# Mutating a nanobody against a GCN5 family acetyltransferase

The most distinctive residue of this site was a loop arginine, a positive charge set between two valines, with glutamates and a hydrophobic stretch of strand nearby. It belonged to the target, a GCN5 family acetyltransferase from the Burkholderia cepacia complex, and the binder was a nanobody of 114 residues. All structures and effects on binding described here were computed, and none was tested by experiment.

Target sequence: MHFRSAVVSDLASIEELLRINGLPTEGVAEHMTNFVVAEELSAVVGCGGIEYYDNFALIRSVAVAEHARGSGLGKSIVSHLLTACRAHAVQSVCLLTTTAEEYFAGLGFVRVARHEVPPSLLASSQFQGVCPGSATAMLMAL

Starting nanobody: DVQLQESGGGLVQAGGSLRLSCAASGSLSSNAMMGWWRQAPGKEREFVARILGRRFTTLADSVKGRFTISIDSAENTLALQMNRLKPEDTAVYYCFARQRDDYWGQGTQVTVSS

Folding the sequences together gives this model.
Amino acid sequence: MHFRSAVVSDLASIEELLRINGLPTEGVAEHMTNFVVAEELSAVVGCGGIEYYDNFALIRSVAVAEHARGSGLGKSIVSHLLTACRAHAVQSVCLLTTTAEEYFAGLGFVRVARHEVPPSLLASSQFQGVCPGSATAMLMAL
Amino acid sequence: DVQLQESGGGLVQAGGSLRLSCAASGSLSSNAMMGWWRQAPGKEREFVARILGRRFTTLADSVKGRFTISIDSAENTLALQMNRLKPEDTAVYYCFARQRDDYWGQGTQVTVSS
Repeated sequence: MHFRSAVVSDLASIEELLRINGLPTEGVAEHMTNFVVAEELSAVVGCGGIEYYDNFALIRSVAVAEHARGSGLGKSIVSHLLTACRAHAVQSVCLLTTTAEEYFAGLGFVRVARHEVPPSLLASSQFQGVCPGSATAMLMAL
Repeated sequence: DVQLQESGGGLVQAGGSLRLSCAASGSLSSNAMMGWWRQAPGKEREFVARILGRRFTTLADSVKGRFTISIDSAENTLALQMNRLKPEDTAVYYCFARQRDDYWGQGTQVTVSS
């Protein structure tokens, strides 16, 4: 398993992985330079991305191919994204989740209401209707 | 479970200062959100200040520049330093914590006289 920064030629693979996982593809191309991919035998089997706004980051689009699930790959992707966020010196990291609230709570994320999200992050399409209204916002200070 | 106990409330003249403390008992994560809300008579409870993960602070616009929130990590104690107090700061002040669940203190009265 090899982790690397995404390149432009990865876009189609990332978008397909997201579609198969029922995740939005809007904004992926715009933020490609802040995506990571997990490679297995030259095939993209996992991805995740970051959007940066002022001193804040939004983790988005974490997905793992079905055959690669259960090996901790999702956790490894999130770990790589958090390392990048720390290197970027952001004050806090936010995400939206419908299914993984317990997992992110275990990492130290705390559930927040929309009005508790740092305002600069509201510029992301993820908060402007792309993610379902039932998605839980979570926040962690770095 | 977590229990929160406020102290430090009282009567103070306008322009004065007051320091509230909130002692937390039980198991609070170092990543927890902690903060202060207040409720004046006849009004809804309103946000005052919070600190996330013992380091990322946010203050309500109405108290920016006058109030400071901090944590004494050795004693697991949340503090609110209130300076240049105004009569409109008169309220019951509630300590608040969130991790998986929400926890509220019983409240402490702050009264600012002119």

Residues are numbered sequentially along each chain, without an antibody numbering scheme. The nanobody began with CDR1 against the target's Gly108, CDR2 mainly along Leu139 to Leu142, and CDR3 among the target's charged Glu102, Arg111 and Glu116. Each variant carried one nanobody mutation and was compared with the reference, the best design up to that point. Only an improvement was carried forward.

1. F56L shortened a CDR2 phenylalanine that lay against the target's Gln91, Ser92, Pro118 and its own Phe56. With this mutation, the predicted association with the target seemed to improve. Leucine kept only the contact with Gln91, so the gain did not come from wider contact at this position; perhaps the smaller side chain was easier to accommodate. This variant became the reference.

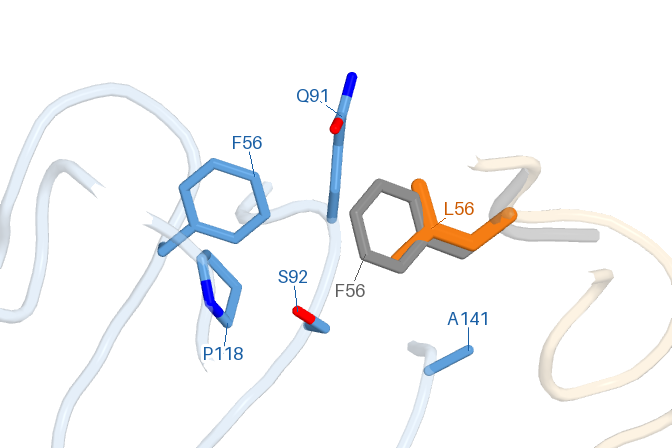
F56L, with the old side chain in gray, the new one in orange, and the target's Phe56, Gln91, Ser92, Pro118 and Ala141 in blue. Only one of the repeated predictions is pictured each time, with dashes for its possible hydrogen bonds; the text counts only contacts that most of the models share.

2. G53A added a methyl group to a CDR2 glycine that only grazed the target's Ala141. The variant was flagged by the models as probably far looser than the reference. Alanine also just brushed Ala141, and the binder's Leu56 reached that residue, but its Leu52 lost the target's Val110. Glycine allows backbone angles that alanine disfavors, so the loop may have needed it to keep its shape.

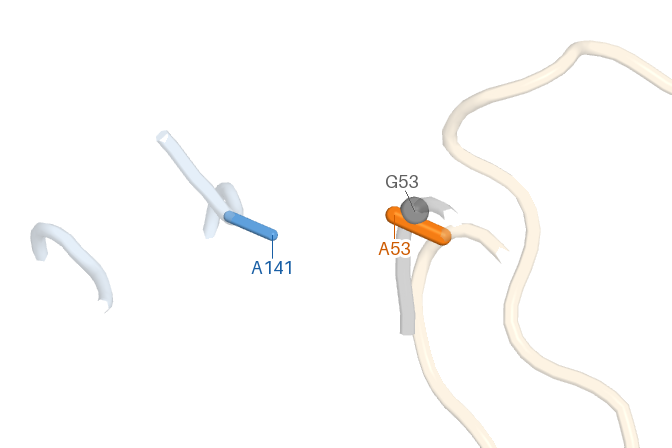
G53A beside the target's Ala141.

3. R100F replaced a CDR3 arginine that formed a salt bridge with the target's Glu102 and rested against Ala105. Modeling suggested that the binder lost affinity for the target. The ring touched both residues, and the binder's Leu56 gained contact with the target's Ala141. Nonpolar contact with a glutamate was presumably a poor substitute for pairing with its charge.

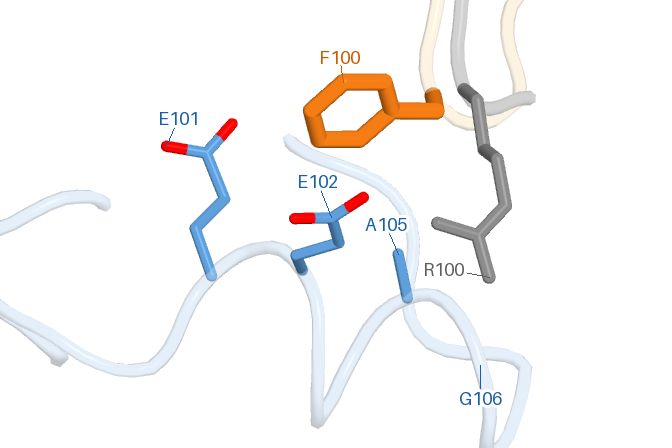
R100F with the target's Glu101, Glu102, Ala105 and Gly106.

4. D102N neutralized a CDR3 aspartate that formed a salt bridge with the target's Arg111. The predicted outcome was a less stable complex. Asparagine made no lasting contact with the target, and the binder's Arg98 no longer lay against Arg111 or close to its like charge. Because asparagine and aspartate are nearly the same size, the missing negative charge was the likeliest cause.

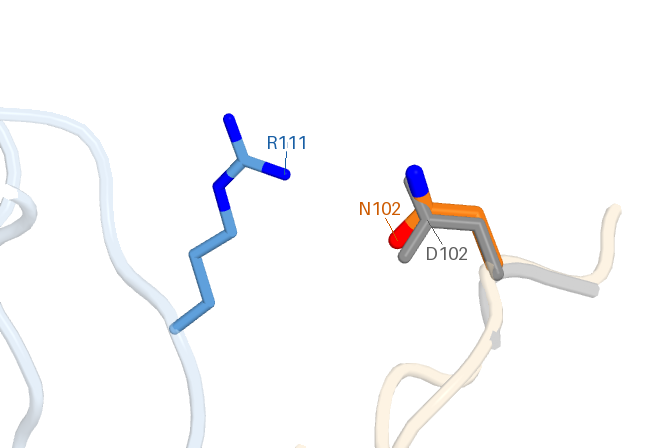
D102N near the target's Arg111.

5. R50F removed a CDR2 arginine that held the target's Glu116 through both a salt bridge and a backbone hydrogen bond. With this mutation, the modeled association seemed to hold. Phenylalanine leaned on Glu116, as did the binder's Met33, and this packing may have offset the lost polar bonds. With no clear gain, the reference kept Arg50.

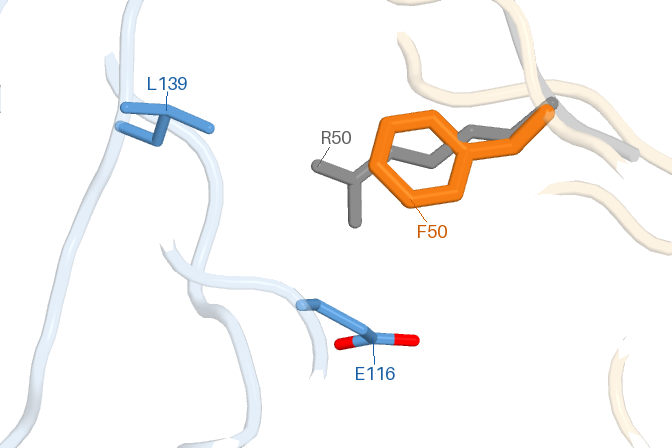
R50F with the target's Glu116 and Leu139.

6. M33Y enlarged a CDR1 methionine that lightly touched the target's Val110, Val112 and Glu116. The prediction marked this variant as probably looser than the reference. Tyrosine met Val112 and Glu116 and hydrogen-bonded to the latter, while the binder's Leu56 reached the target's Ala141. However, the binder's Arg98 lost its salt bridge to Glu116, and its Leu52 lost Val110. The rigid ring apparently made its contacts at the expense of its neighbors.

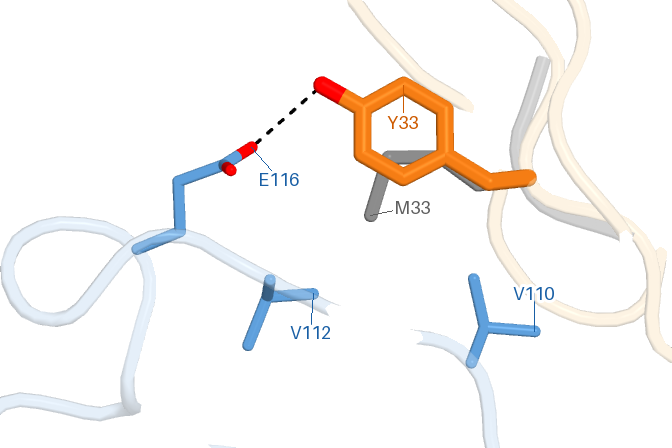
M33Y among the target's Val110, Val112 and Glu116.

7. D102A cut the CDR3 aspartate paired with the target's Arg111 down to a methyl group. In the models, the binder lost affinity. Alanine had no consistent partner on the target, and the binder's Arg98 again lost its side-chain contact with Arg111. A polar and a nonpolar neutral residue had now fared alike, which supported a role for charge.

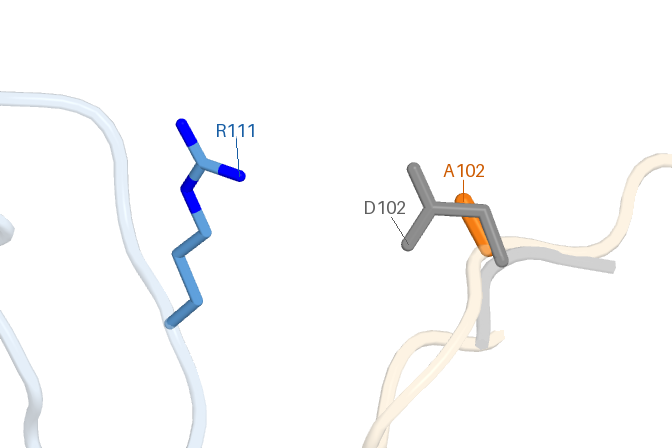
D102A near the target's Arg111.

8. M33I put a branched side chain in place of the CDR1 methionine that skimmed the target's Val110, Val112 and Glu116. The computed outcome was a destabilized complex. Isoleucine settled against Val110, but the binder's Leu52 lost that same residue, as it had with tyrosine here. Flexible methionine probably fitted this space with less disturbance than either replacement.

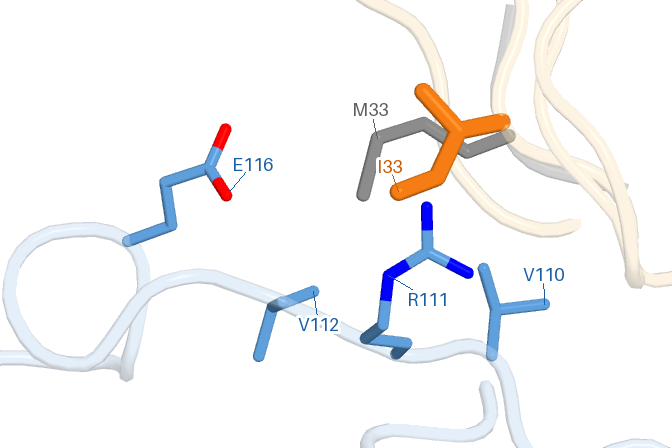
M33I with the target's Val110, Arg111, Val112 and Glu116.

9. R100W placed the largest aromatic side chain where the CDR3 arginine had paired with the target's Glu102 and touched Ala105. With this mutation, the predicted association seemed to deteriorate. Tryptophan spread over the target's Glu101, Glu102 and Ala105, and its backbone hydrogen-bonded to Arg111. As with phenylalanine, the added surface apparently could not repay the loss of a positive charge beside this acidic helix.

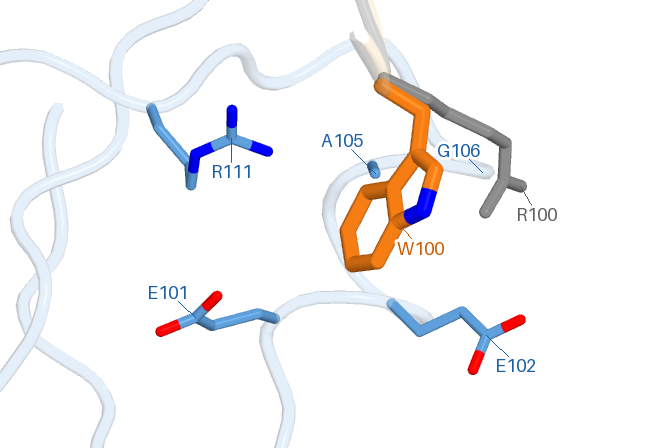
R100W with the target's Glu101, Glu102, Ala105, Gly106 and Arg111.

10. R98D reversed the charge of a well-connected CDR3 residue. Arg98 lay against the target's Val110 and Arg111, hydrogen-bonded to the Arg111 backbone and formed a salt bridge with Glu116, although it also sat near the positive charge of Arg111. The variant was flagged as likely to bind far more loosely than the reference. Modeling could not place it reliably on the target, so its contacts were unknown. A short acidic side chain would be expected to lack arginine's reach and to repel Glu116.

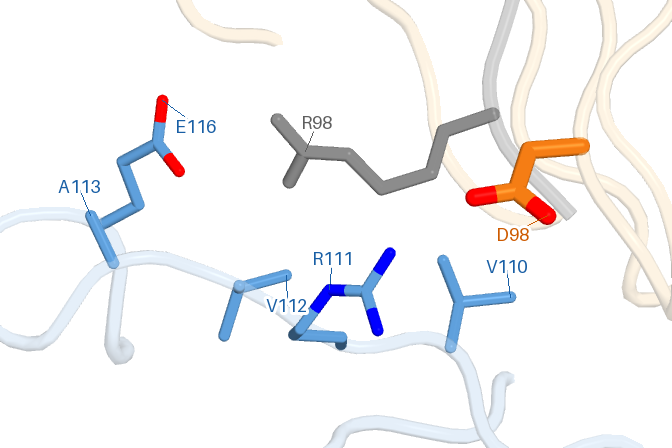
R98D with the target's Val110 to Ala113 and Glu116.

11. L52M altered a CDR2 leucine nestled among the target's Val110, Leu139, Met140 and Ala141. Modeling suggested a loss of affinity. Methionine kept Val110 and Leu139 but lost the other two, although the binder's Leu56 picked up Ala141. Both side chains are hydrophobic, so leucine's branched shape was probably the better match for this patch.

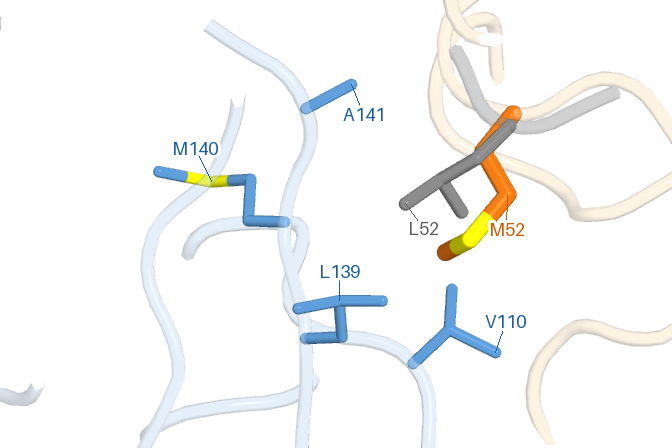
L52M against the target's Val110, Leu139, Met140 and Ala141.

12. D102Y introduced a bulky ring in place of the CDR3 aspartate that paired with the target's Arg111. The predicted outcome was a strongly destabilized complex. No dependable binding arrangement emerged from which to read contacts. Tyrosine lacked the charge, like asparagine and alanine, and its size may have accounted for the heavier penalty.

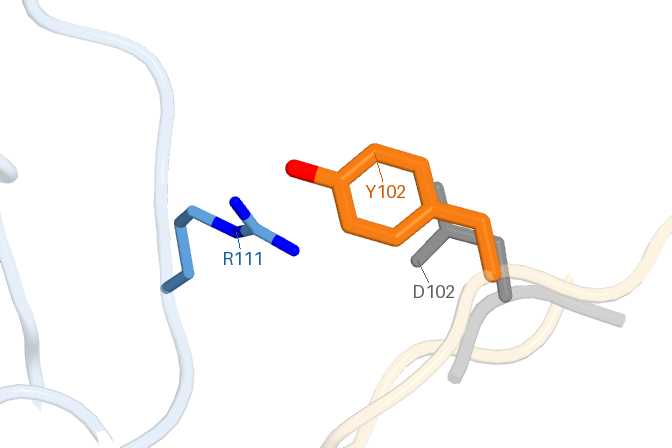
D102Y near the target's Arg111.

13. A32V enlarged a CDR1 alanine in slight contact with the target's Val110. With this mutation, the modeled association seemed to weaken. Valine found no stable contact with the target, while the binder's neighboring Asn31 came to touch the target's Met140. A small shift of the loop was possible, but the contacts did not clearly explain the loss.

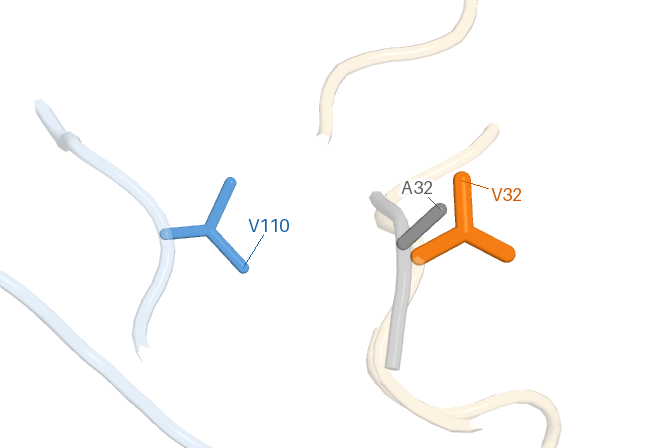
A32V beside the target's Val110.

14. R55Y exchanged a CDR2 arginine that lay along the target's Leu142 and hydrogen-bonded to its backbone. The models flagged it as probably much looser than the reference. Yet tyrosine kept both kinds of contact, touched the target's Ala141 and added a hydrogen bond to the Gln91 backbone. These contacts did not explain the result, though arginine's charge or flexibility may have mattered.

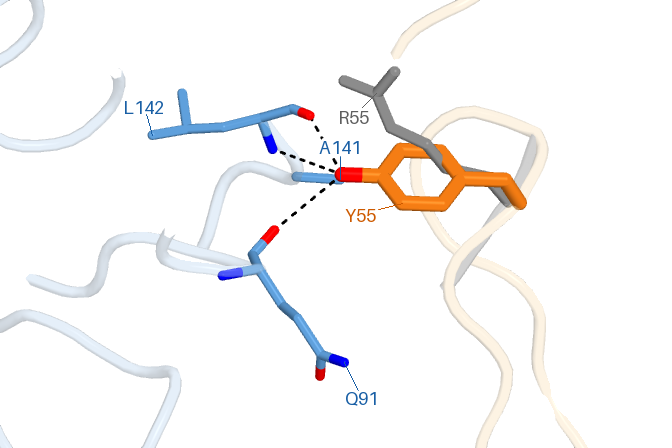
R55Y with the target's Gln91, Ala141 and Leu142.

15. T57I made a CDR2 threonine more hydrophobic at a position with no regular contact with the target. Modeling suggested that the binder retained its affinity. Isoleucine did not engage the target either, which was probably why the change mattered so little. The reference kept Thr57.

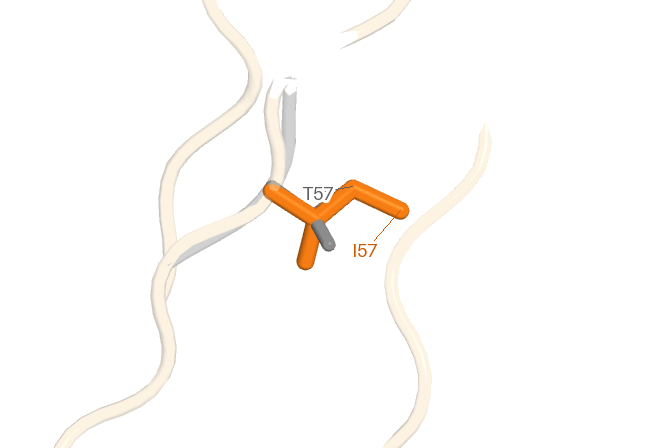
T57I, with no target residue close enough to be drawn.

16. R98H shortened the CDR3 arginine that linked the target's Val110, Arg111 and Glu116. The computed outcome was a severe destabilization of the complex. As with aspartate, the binder's position on the target became uncertain. Histidine is mostly neutral at physiological pH and was probably too short to span the Arg111 backbone and Glu116.

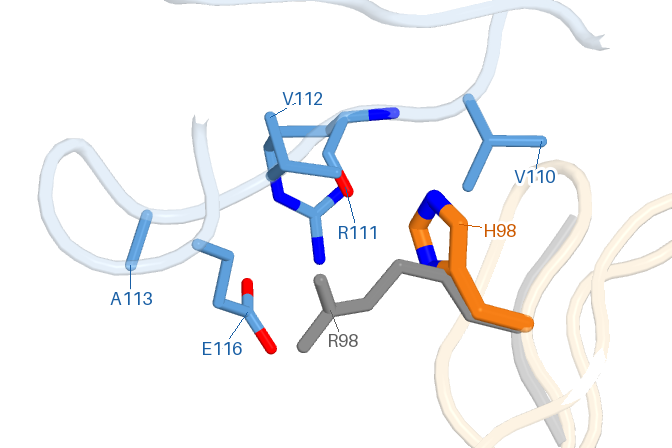
R98H laid onto the earlier design's pose, with the target's Val110 to Ala113 and Glu116.

17. R98K kept the positive charge of the same arginine, which touched the target's Val110 and Arg111 and paired with Glu116. With this mutation, the predicted association seemed to deteriorate sharply. Lysine preserved the salt bridge and the hydrogen bond to the Arg111 backbone, but it no longer nestled against Val110 or Arg111, and the binder's Leu52 also lost Val110. All three replacements thus suggested a need for arginine's long, flat-ended shape as well as its charge.

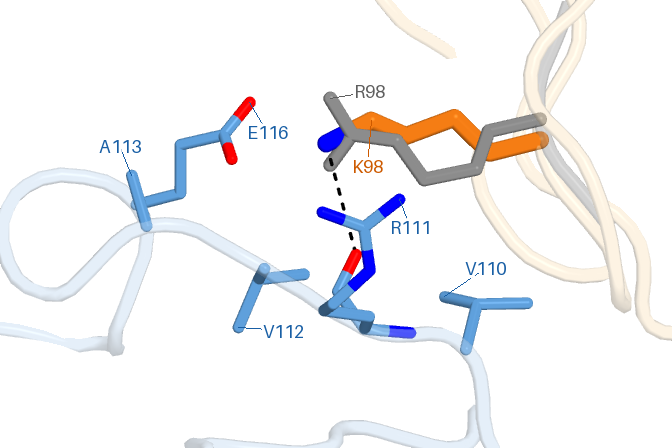
R98K with the target's Val110 to Ala113 and Glu116.

18. D102E lengthened by one carbon the CDR3 aspartate that formed a salt bridge with the target's Arg111. The variant was flagged in the models as probably tighter than the reference. Glutamate made no persistent contact with the target, and the binder's Arg98 lost its packing and close like-charge approach to Arg111. The same changes had accompanied asparagine and alanine, so contacts alone did not explain the gain. One reading was that glutamate eased the meeting of the two arginines while keeping a useful negative charge nearby. This variant became the reference.

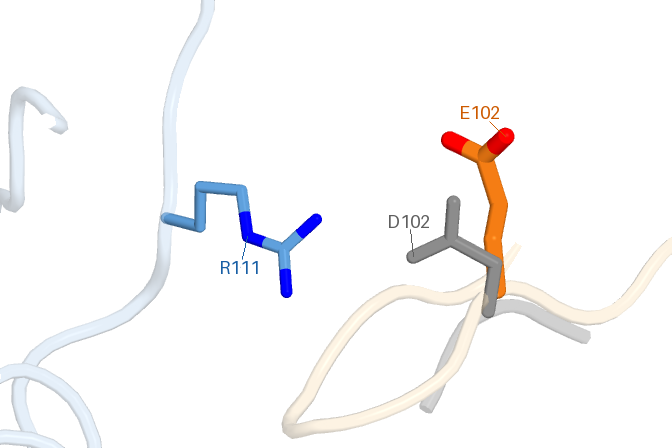
D102E near the target's Arg111.

The best design overall was F56L+D102E. It was predicted to bind far better than the starting nanobody, and its interface was modeled with confidence.

Final nanobody: DVQLQESGGGLVQAGGSLRLSCAASGSLSSNAMMGWWRQAPGKEREFVARILGRRLTTLADSVKGRFTISIDSAENTLALQMNRLKPEDTAVYYCFARQRDEYWGQGTQVTVSS

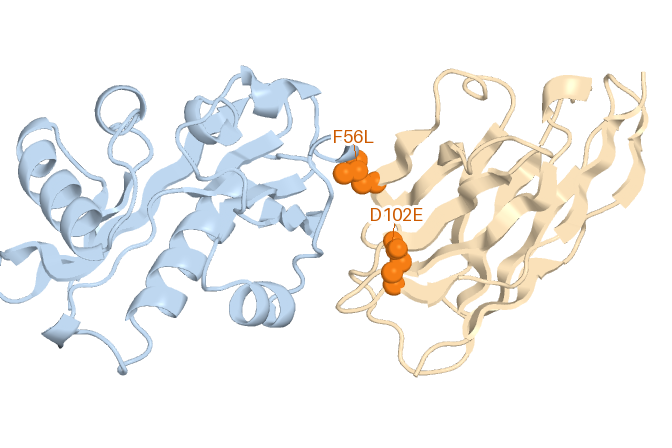
The whole final complex, with the target in pale blue, the binder in pale orange and the side chains changed by F56L+D102E as orange spheres.

The predictions favored an interface carried by three binder arginines and a leucine. Arg98 lay against the target's Val110, bonded to the Arg111 backbone and paired with Glu116, and even lysine could not replace it. Arg100 supplied a positive charge for the target's Glu102, and Arg55 ran along the target's Ala141 and Leu142. Leu52 provided a branched hydrophobic side chain for the target's Val110 and Leu139 to Ala141.

Around that core, the models preferred leucine to phenylalanine at binder position 56 and an acidic residue at position 102, with glutamate ahead of aspartate despite having no fixed salt bridge. They also favored keeping the small Gly53 and Ala32 and the flexible Met33, while position 50 tolerated phenylalanine and position 57 isoleucine. The changes they argued against were aromatic rings at positions 55 and 100, neutral residues at 102, any of the tested replacements for Arg98, and mutations that drew Leu52 away from the target's Val110, even when these added contacts of their own.